The binder covered a largely hydrophobic patch on ATP synthase subunit delta from an unclassified Flavobacteriales bacterium, where a small β-sheet meets flanking helices. The structures and effects described here came from a model and are plausible predictions, unverified by experiment.

Target sequence: MQNNKVSYRYALALFSLAKEKNLQNSVLIDCEFILSEFNKADELFTIIKNPTINKAIKKNLFTKVFSQNIQPITMDFISLLLKKGRESILPIILENYNSLHNKEKNIIVAELISSKNIENSLVETIKDKLSVLGSVTLKKTLNPQLIGGVVIKIGDLLYDASVKKQIMNVKRTLKL

Starting minibinder, 63 residues: MSRERKSKILKAVLEIIEPLVDQQGAEIFLGFDQLKEEVLEVDNEEIAELYERVKRKIEKYEQ

Predicted complex (target, then binder):
């Protein structure tokens, strides 16, 4: 993460340009698409991280994989990163773009992590309660390692109400 | 983050935990204790009363 300031500056530049052209949501969709392709294919990560691979080869690959599914502004941005030798941090830049977009729209990303499936009626109650905070995207995740209970993540805030946490605190209280 | 924003988030979290206690019983715990410090920080009577209500519900399940 040594390039955090650089990745943020590139993300802000892309975000500002997208806003100027009224393409903020279209570019967000492109970011999500590109990130999903990196998650599907480990070789894309290997290729962008390898400094011995020719930039023209990297550009041809990105064009083949992405260009038919993303906006020209997004593809031009990728080409700029290649020219500047910053393609290795492309995934981090796109994650920063998504964060800037969510912050601009007051979109709150909430995650409900549970050891057991949560009834749909309760999930809808949770969504309703969270809606007072703004536009909320709720993600459900099942994690049996919690043993029981739930963990609630709202943006950067974490609220751990799991059996695993309760057990750890009892051990601490008993000085074990 | 502003005090008003913290209060809104904290209120929403307490309102989510309460029905989760009904479904999951006393197994929901100890992250709740961490909320006491946040409840005191926002210094809001409505939120303090909500915190104590949820606490009593959790304690009732533990008996």
């Amino acid at each position: 993460m040594q390039n955090n300031k650089v990745s943020y500056r590139y993300a802000l530049a892309l975000f500002s340009l997208a806003k100027e052209k009224n393409l903020q949501n279209s570019v967000l969709i492109d970011c999500e698409f590109i990130l999903s392709e990196f998650n599907k294919a480990d070789e894309l990560f290997t290729i962008i991280k390898n400094p011995t691979i020719n930039k023209a080869i990297k550009k041809n690959l990105f064009t083949k994989v992405f260009s038919q599914n993303i906006q020209p502004i997004t593809m031009d941005f990728i080409s700029l990163l290649l020219k500047k030798g910053r393609e290795s941090i492309l995934p981090i830049i796109l994650e920063n773009y998504n964060s800037l977009h969510n912050k601009e729209k007051n979109i709150i990303v909430a995650e409900l992590i549970s050891s057991k499936n949560i009834e749909n009626s309760l999930v809808e109650t949770i969504k309703d309660k969270l809606s007072v905070l703004g536009s909320v995207t709720l993600k459900k995740t099942l994690n049996p390692q919690l043993i029981g209970g739930v963990v609630i993540k709202i943006g950067d805030l974490l609220y751990d109400a799991s059996v695993k946490k309760q057990i750890m605190n009892v051990k601490r209280t008993l000085k074990l | 983050m502003s005090r008003e924003r913290k209060s809104k988030i904290l209120k929403a979290v307490l309102e989510i935990i309460e029905p989760l206690v009904d479904q999951q019983g006393a197994e929901i715990f100890l992250g709740f204790d961490q909320l006491k410090e946040e409840v005191l920080e926002v210094d809001n009577e409505e939120i303090a009363e909500l915190y104590e209500r949820v606490k009593r519900k959790i304690e009732k399940y533990e008996q």

Every swap was made in the binder, and each mutant was built on, and compared with, the running best.

## Mutant 1: E15R

E15R was modelled, and the verdict was a predicted loss. The swap reversed a charge in the binder's first helix. Neither the start nor the mutant could be placed reliably on the target, so contacts offered no explanation. The start remained the running best.

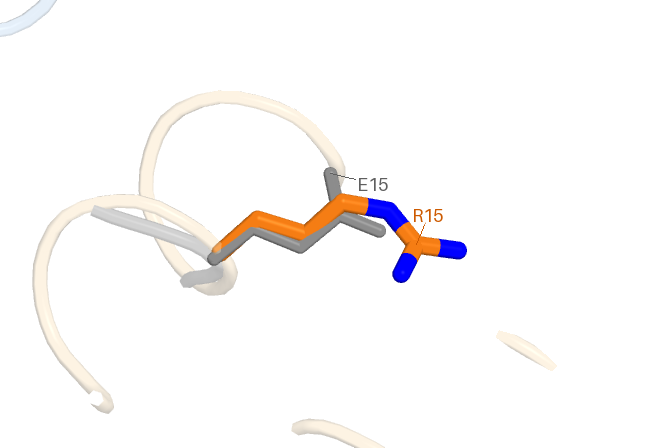
E15R, with the old binder laid onto the new pose, the old side chain gray and the new one orange; target residues, blue in these close-ups, are too distant to appear. In every panel, a dashed line is a polar contact in that particular model; the discussion ignores those that don't recur across predictions.

## Mutant 2: L10F/F29V

The predicted effect of L10F/F29V on affinity was strongly beneficial. A definite pose emerged, with F10 of the first helix against the target's Y159 and loop residue V29 grazing the target's G149 and V150. Pairing two aromatic rings may have anchored the helix, though neither swap was tested alone. This mutant became the running best.

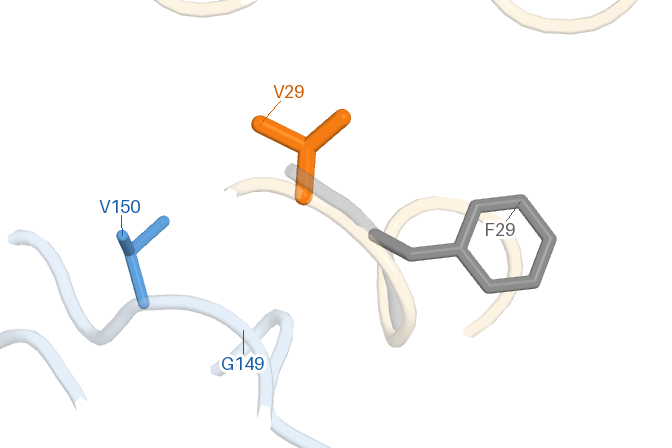
F29V near target G149 and V150, with the old binder laid onto the new pose.

## Mutant 3: F10K/G31K

With F10K/G31K in place, predicted binding fell sharply. F10 had rested on the target's Y159, and loop residue G31 had shared a backbone-to-backbone hydrogen bond with the target's A161. No dependable pose survived. Lysine could have been a poor substitute for the ring, too large for the glycine's site, or both. The pair was dropped.

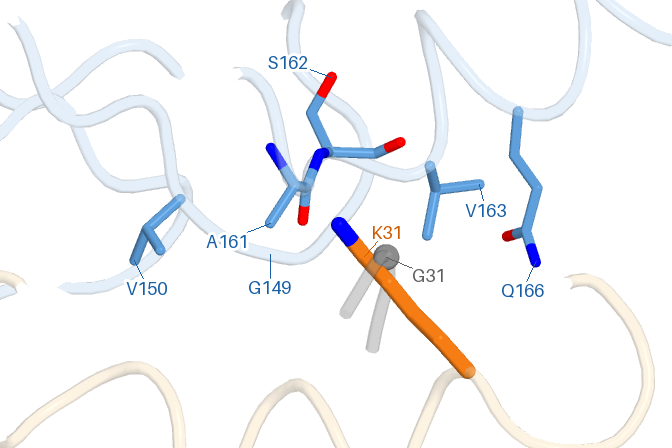
G31K laid onto the earlier design's pose, near target A161, S162 and V163.

## Mutant 4: K6Q/E37Q

Modelling K6Q/E37Q returned a large loss, and the mutant was discarded. K6, in the first helix, had only brushed the target's L157 and Y159, while E37, in the second, had no lasting partner on the target. Such faint contacts did not explain why the pose became uncertain.

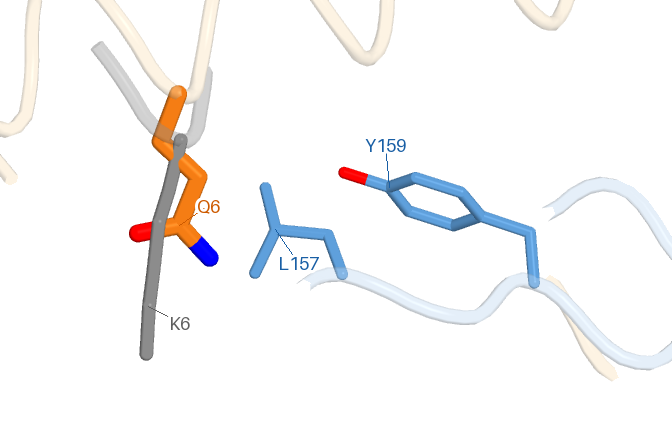
K6Q beside target L157 and Y159.

## Mutant 5: R5I

The expected effect of R5I on affinity was detrimental. The first-helix arginine had just reached the target's I108 and L133, whereas the shorter isoleucine held no stable contact. The binder's I9 also left L133, although its I17 gained the target's I152 and its L20 gained I118 and L122. Loosening the start of the helix perhaps outweighed those gains, and R5 stayed.

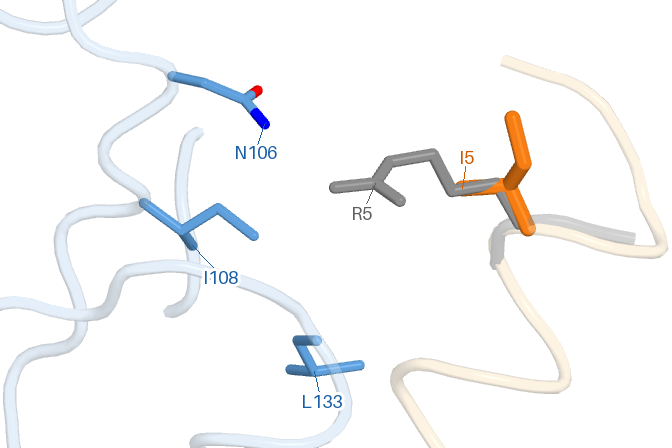
R5I near target N106, I108 and L133.

## Mutant 6: L20F/F32L

With L20F/F32L, modelled binding dropped steeply, and the pose could no longer be trusted. L20, in the first helix, had nestled against the target's L112 and I126; F32, in the second, had skimmed A161. A rigid ring may have crowded the leucine's site, but the loss of F32 could also have mattered. Neither swap was kept.

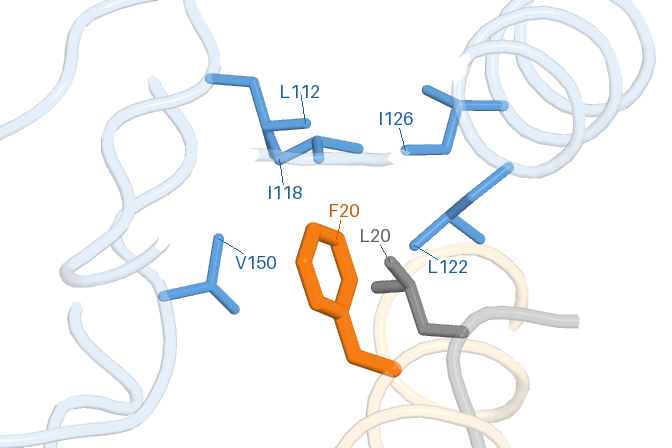
L20F among target L112, I118, L122, I126 and V150.

## Mutant 7: G31W

G31W drew a verdict of heavy predicted loss and was rejected. The glycine's backbone had hydrogen-bonded to that of the target's A161, while the tryptophan mutant had no reliable placement. Glycine allows close approach and unusual backbone angles, and this loop probably needed one or both.

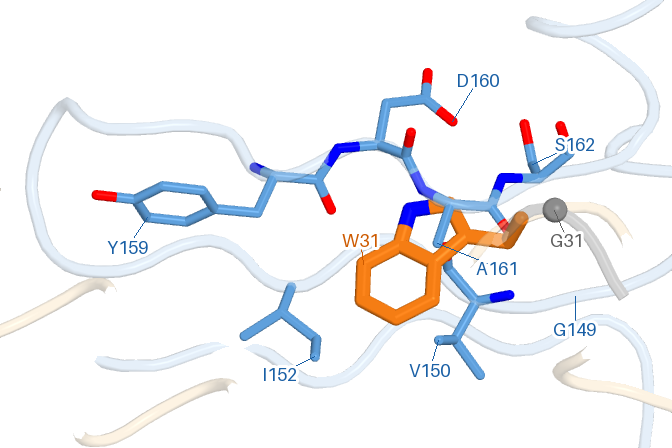
G31W laid onto the earlier design's pose, near target V150, Y159 and A161.

## Mutant 8: E27Q

The computed effect of E27Q on affinity was severely detrimental. Loop residue E27 had formed a salt bridge with the target's K116. Glutamine kept the size but removed the charge, and the pose became doubtful, suggesting that this design relied on the attraction. E27 was retained.

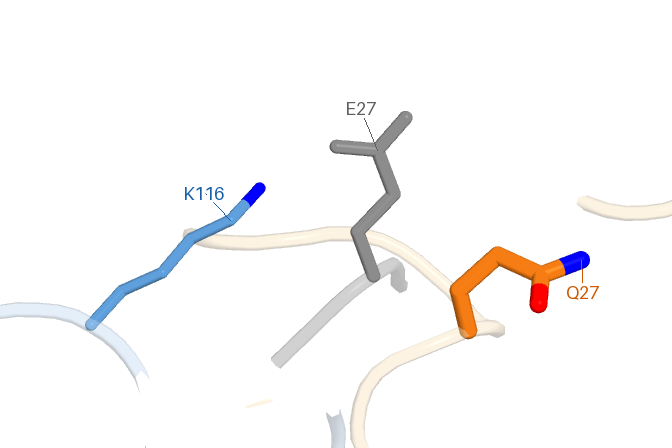
E27Q beside target K116.

## Mutant 9: I16M/G31N

With I16M/G31N in place, predicted binding fell a long way, leaving no credible pose. I16, in the first helix, had sat among the target's I126, K129, L130 and I152. Flexible methionine might have filled that hollow less well, but G31N also removed the glycine bonded to A161, as had both earlier swaps there. The running best stood.

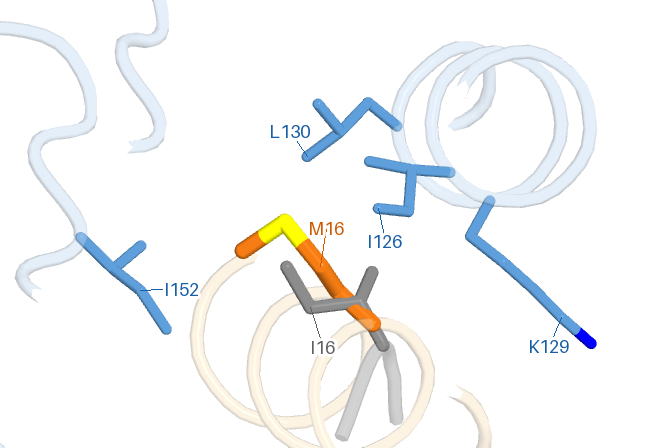
I16M among target I126, K129, L130 and I152.

## Mutant 10: P19T

P19T was modelled, and the verdict was a predicted gain. Both proline and threonine leaned on the target's K129, but the binder's I17 now met the target's I152, and its L20 met I118 and L122. Proline lacks the amide hydrogen that helices use, so replacing it may have let the first helix settle. The same new contacts had accompanied R5I, however, so they alone did not ensure improvement. P19T joined the running best.

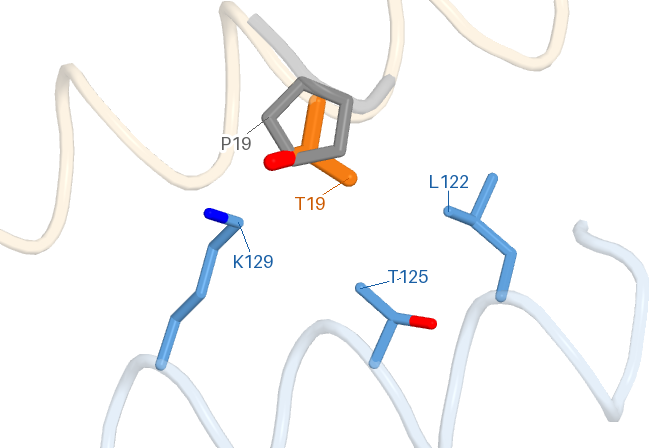
P19T near target L122, T125 and K129.

## Mutant 11: K6R/Q34F

The predicted effect of K6R/Q34F on affinity was detrimental. K6 had lain against the target's L157, whereas arginine only grazed Y159. In the second helix, Q34 had touched the target's K165 and Q166 and hydrogen-bonded to N169. Phenylalanine reached all three but could not make that bond, a plausible cost on so polar a patch. The pair was set aside.

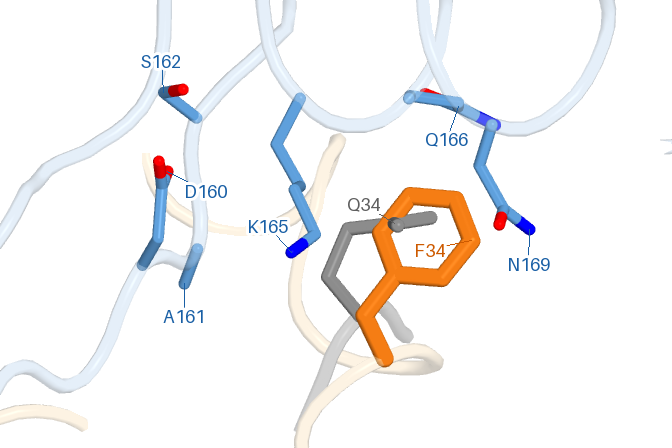
Q34F near target K165, Q166 and N169.

## Mutant 12: K6V/L30I

With K6V/L30I, expected binding fell markedly. Valine preserved the contact with the target's L157. Loop residue L30 had lightly touched the target's G148 to V150 and A161 to V163, whereas isoleucine pressed on V163 alone, and the binder's E27 lost K116. Branching next to the backbone may have distorted the loop, though K6V could have contributed. Both swaps were left behind.

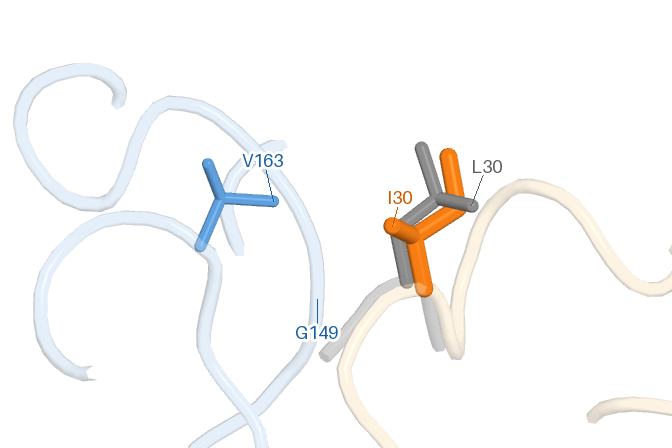
L30I near target G149 and V163.

## Mutant 13: E15Q

Modelling E15Q gave a neutral verdict. Glutamate and glutamine alike made only glancing contact with the target's K129, so the negative charge at this edge of the first helix seemed to add little. The running best kept E15.

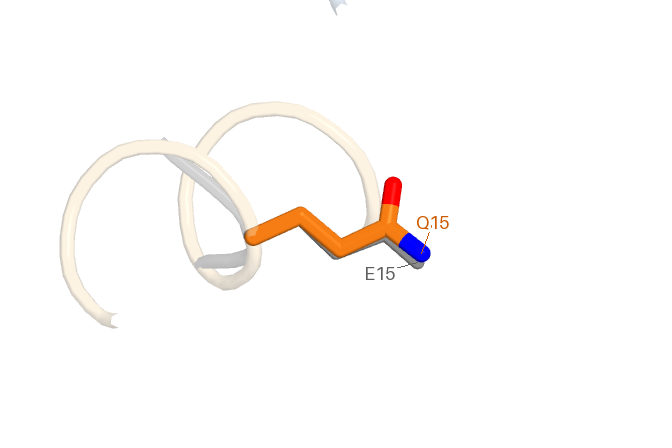
E15Q, with no target residue near enough to be drawn.

## Mutant 14: L30P/Q34N

The computed effect of L30P/Q34N on affinity was beneficial. Where leucine had skimmed the surface, P30 sat against the target's G148, G149 and V163, and its backbone hydrogen-bonded to Q166. N34 kept glutamine's contact with K165 and bonded to the backbone of D160 and S162 instead of to N169. The binder's G31 regained its backbone bond with A161, while its E27 and L35 lost K116 and A161 respectively. A stiffer loop and a shorter amide may both have helped, and the pair was carried forward.

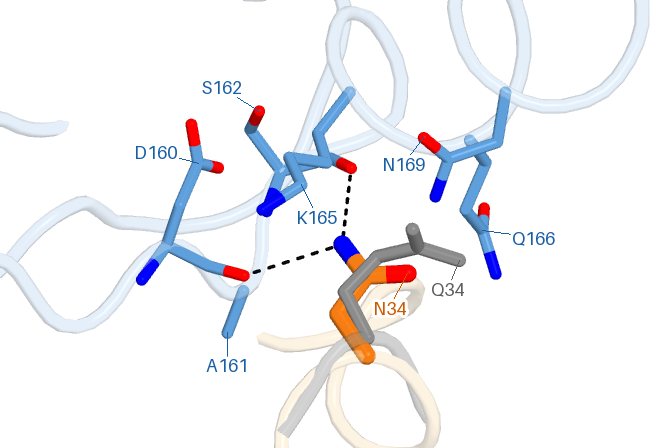
Q34N near target D160, S162, K165 and N169.

## Mutant 15: I17F

With I17F in place, predicted binding rose. Isoleucine had rested on the target's I152, while phenylalanine spread from the first helix across V150, I152, Y159 and A161. The binder's V29 also gained A161, although its K8 and I9 lost their hold around the target's V132 and L133. The ring probably filled spare room over the hydrophobic sheet, and this mutant became the running best.

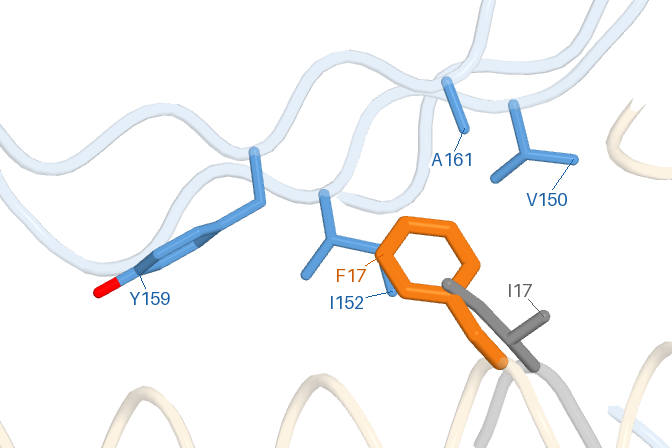
I17F over target V150, I152, Y159 and A161.

## Mutant 16: K6R/L35V

K6R/L35V was modelled, and the predicted verdict was neutral. Arginine again traded the target's L157 for a light touch on Y159, and valine in the second helix met Y159 as leucine had. The binder's I9 recovered the target's L133, while its L20 lost V150. These exchanges seemed to balance, and the pair was not adopted.

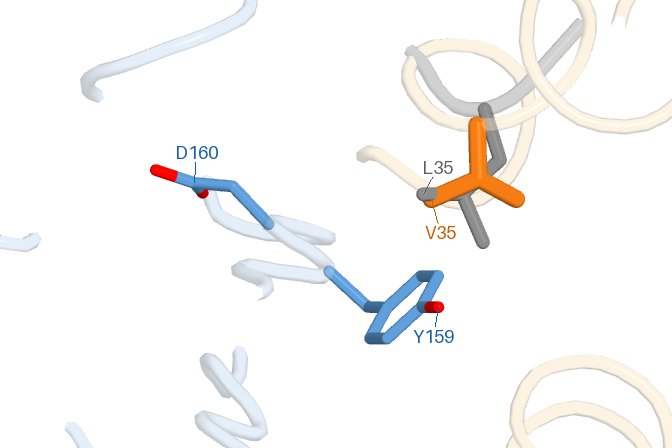
L35V near target Y159 and D160.

## Mutant 17: L35V

L35V alone had no expected effect on affinity and was not kept. The smaller side chain still lay against the target's Y159, and the binder's R5 gained packing with L133. K6R therefore appeared roughly neutral too, hinting that Q34F had caused the loss in mutant 11, albeit in a different background.

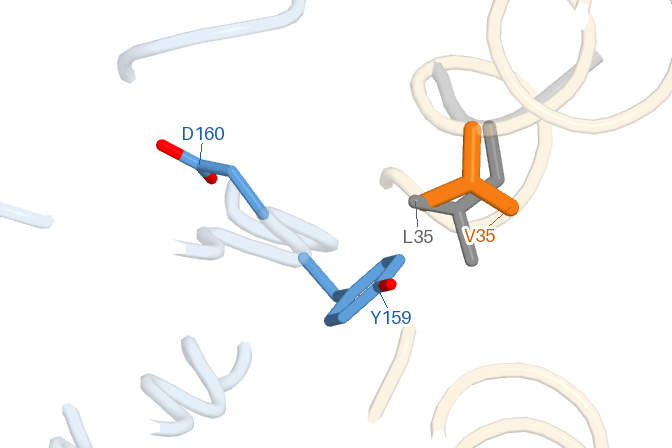
L35V without K6R, beside target Y159 and D160.

## The overall best

Mutant 15, carrying L10F/I17F/P19T/F29V/L30P/Q34N, was the best design. It had a confidently modelled interface and was predicted to bind far better than the start.

Final sequence: MSRERKSKIFKAVLEIFETLVDQQGAEIVPGFDNLKEEVLEVDNEEIAELYERVKRKIEKYEQ

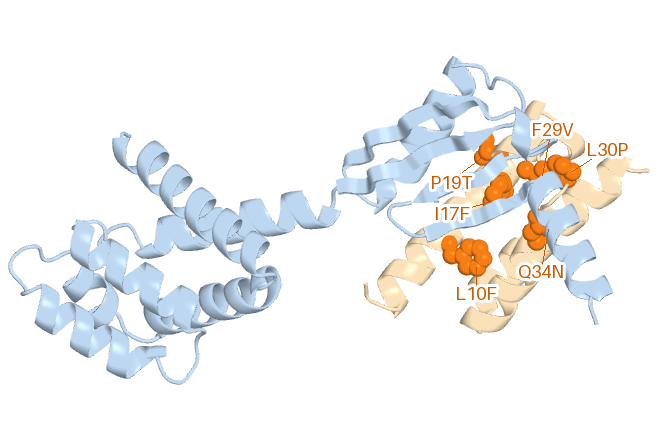
The final complex, with the target pale blue, the binder pale orange and side chains that differ from the start as orange spheres.

The predictions favored hydrophobic cover for the target's sheet. The binder's I9, F10, V13, F17, L35 and E38 surrounded the target's Y159, with aromatic rings in the favored designs at positions 10 and 17, and either leucine or valine at 35. Aliphatic I16 and L20 covered the target's helix from L122 to L130. At the start of the binder, R5 hydrogen-bonded to the backbone of the target's L133.

Along the target's D160 to N169, the predictions favored a close-fitting loop and polar partners: proline at binder position 30, glycine at 31 for the backbone bond with A161, and a small amide at 34. They argued against replacing G31, shortening R5 to isoleucine or keeping proline at 19. Neutralizing E27 was also disfavored, although its salt bridge was absent from the final interface. Aromatic residues at 20 and 34 and isoleucine at 30 were suspect, but were tested only alongside other swaps.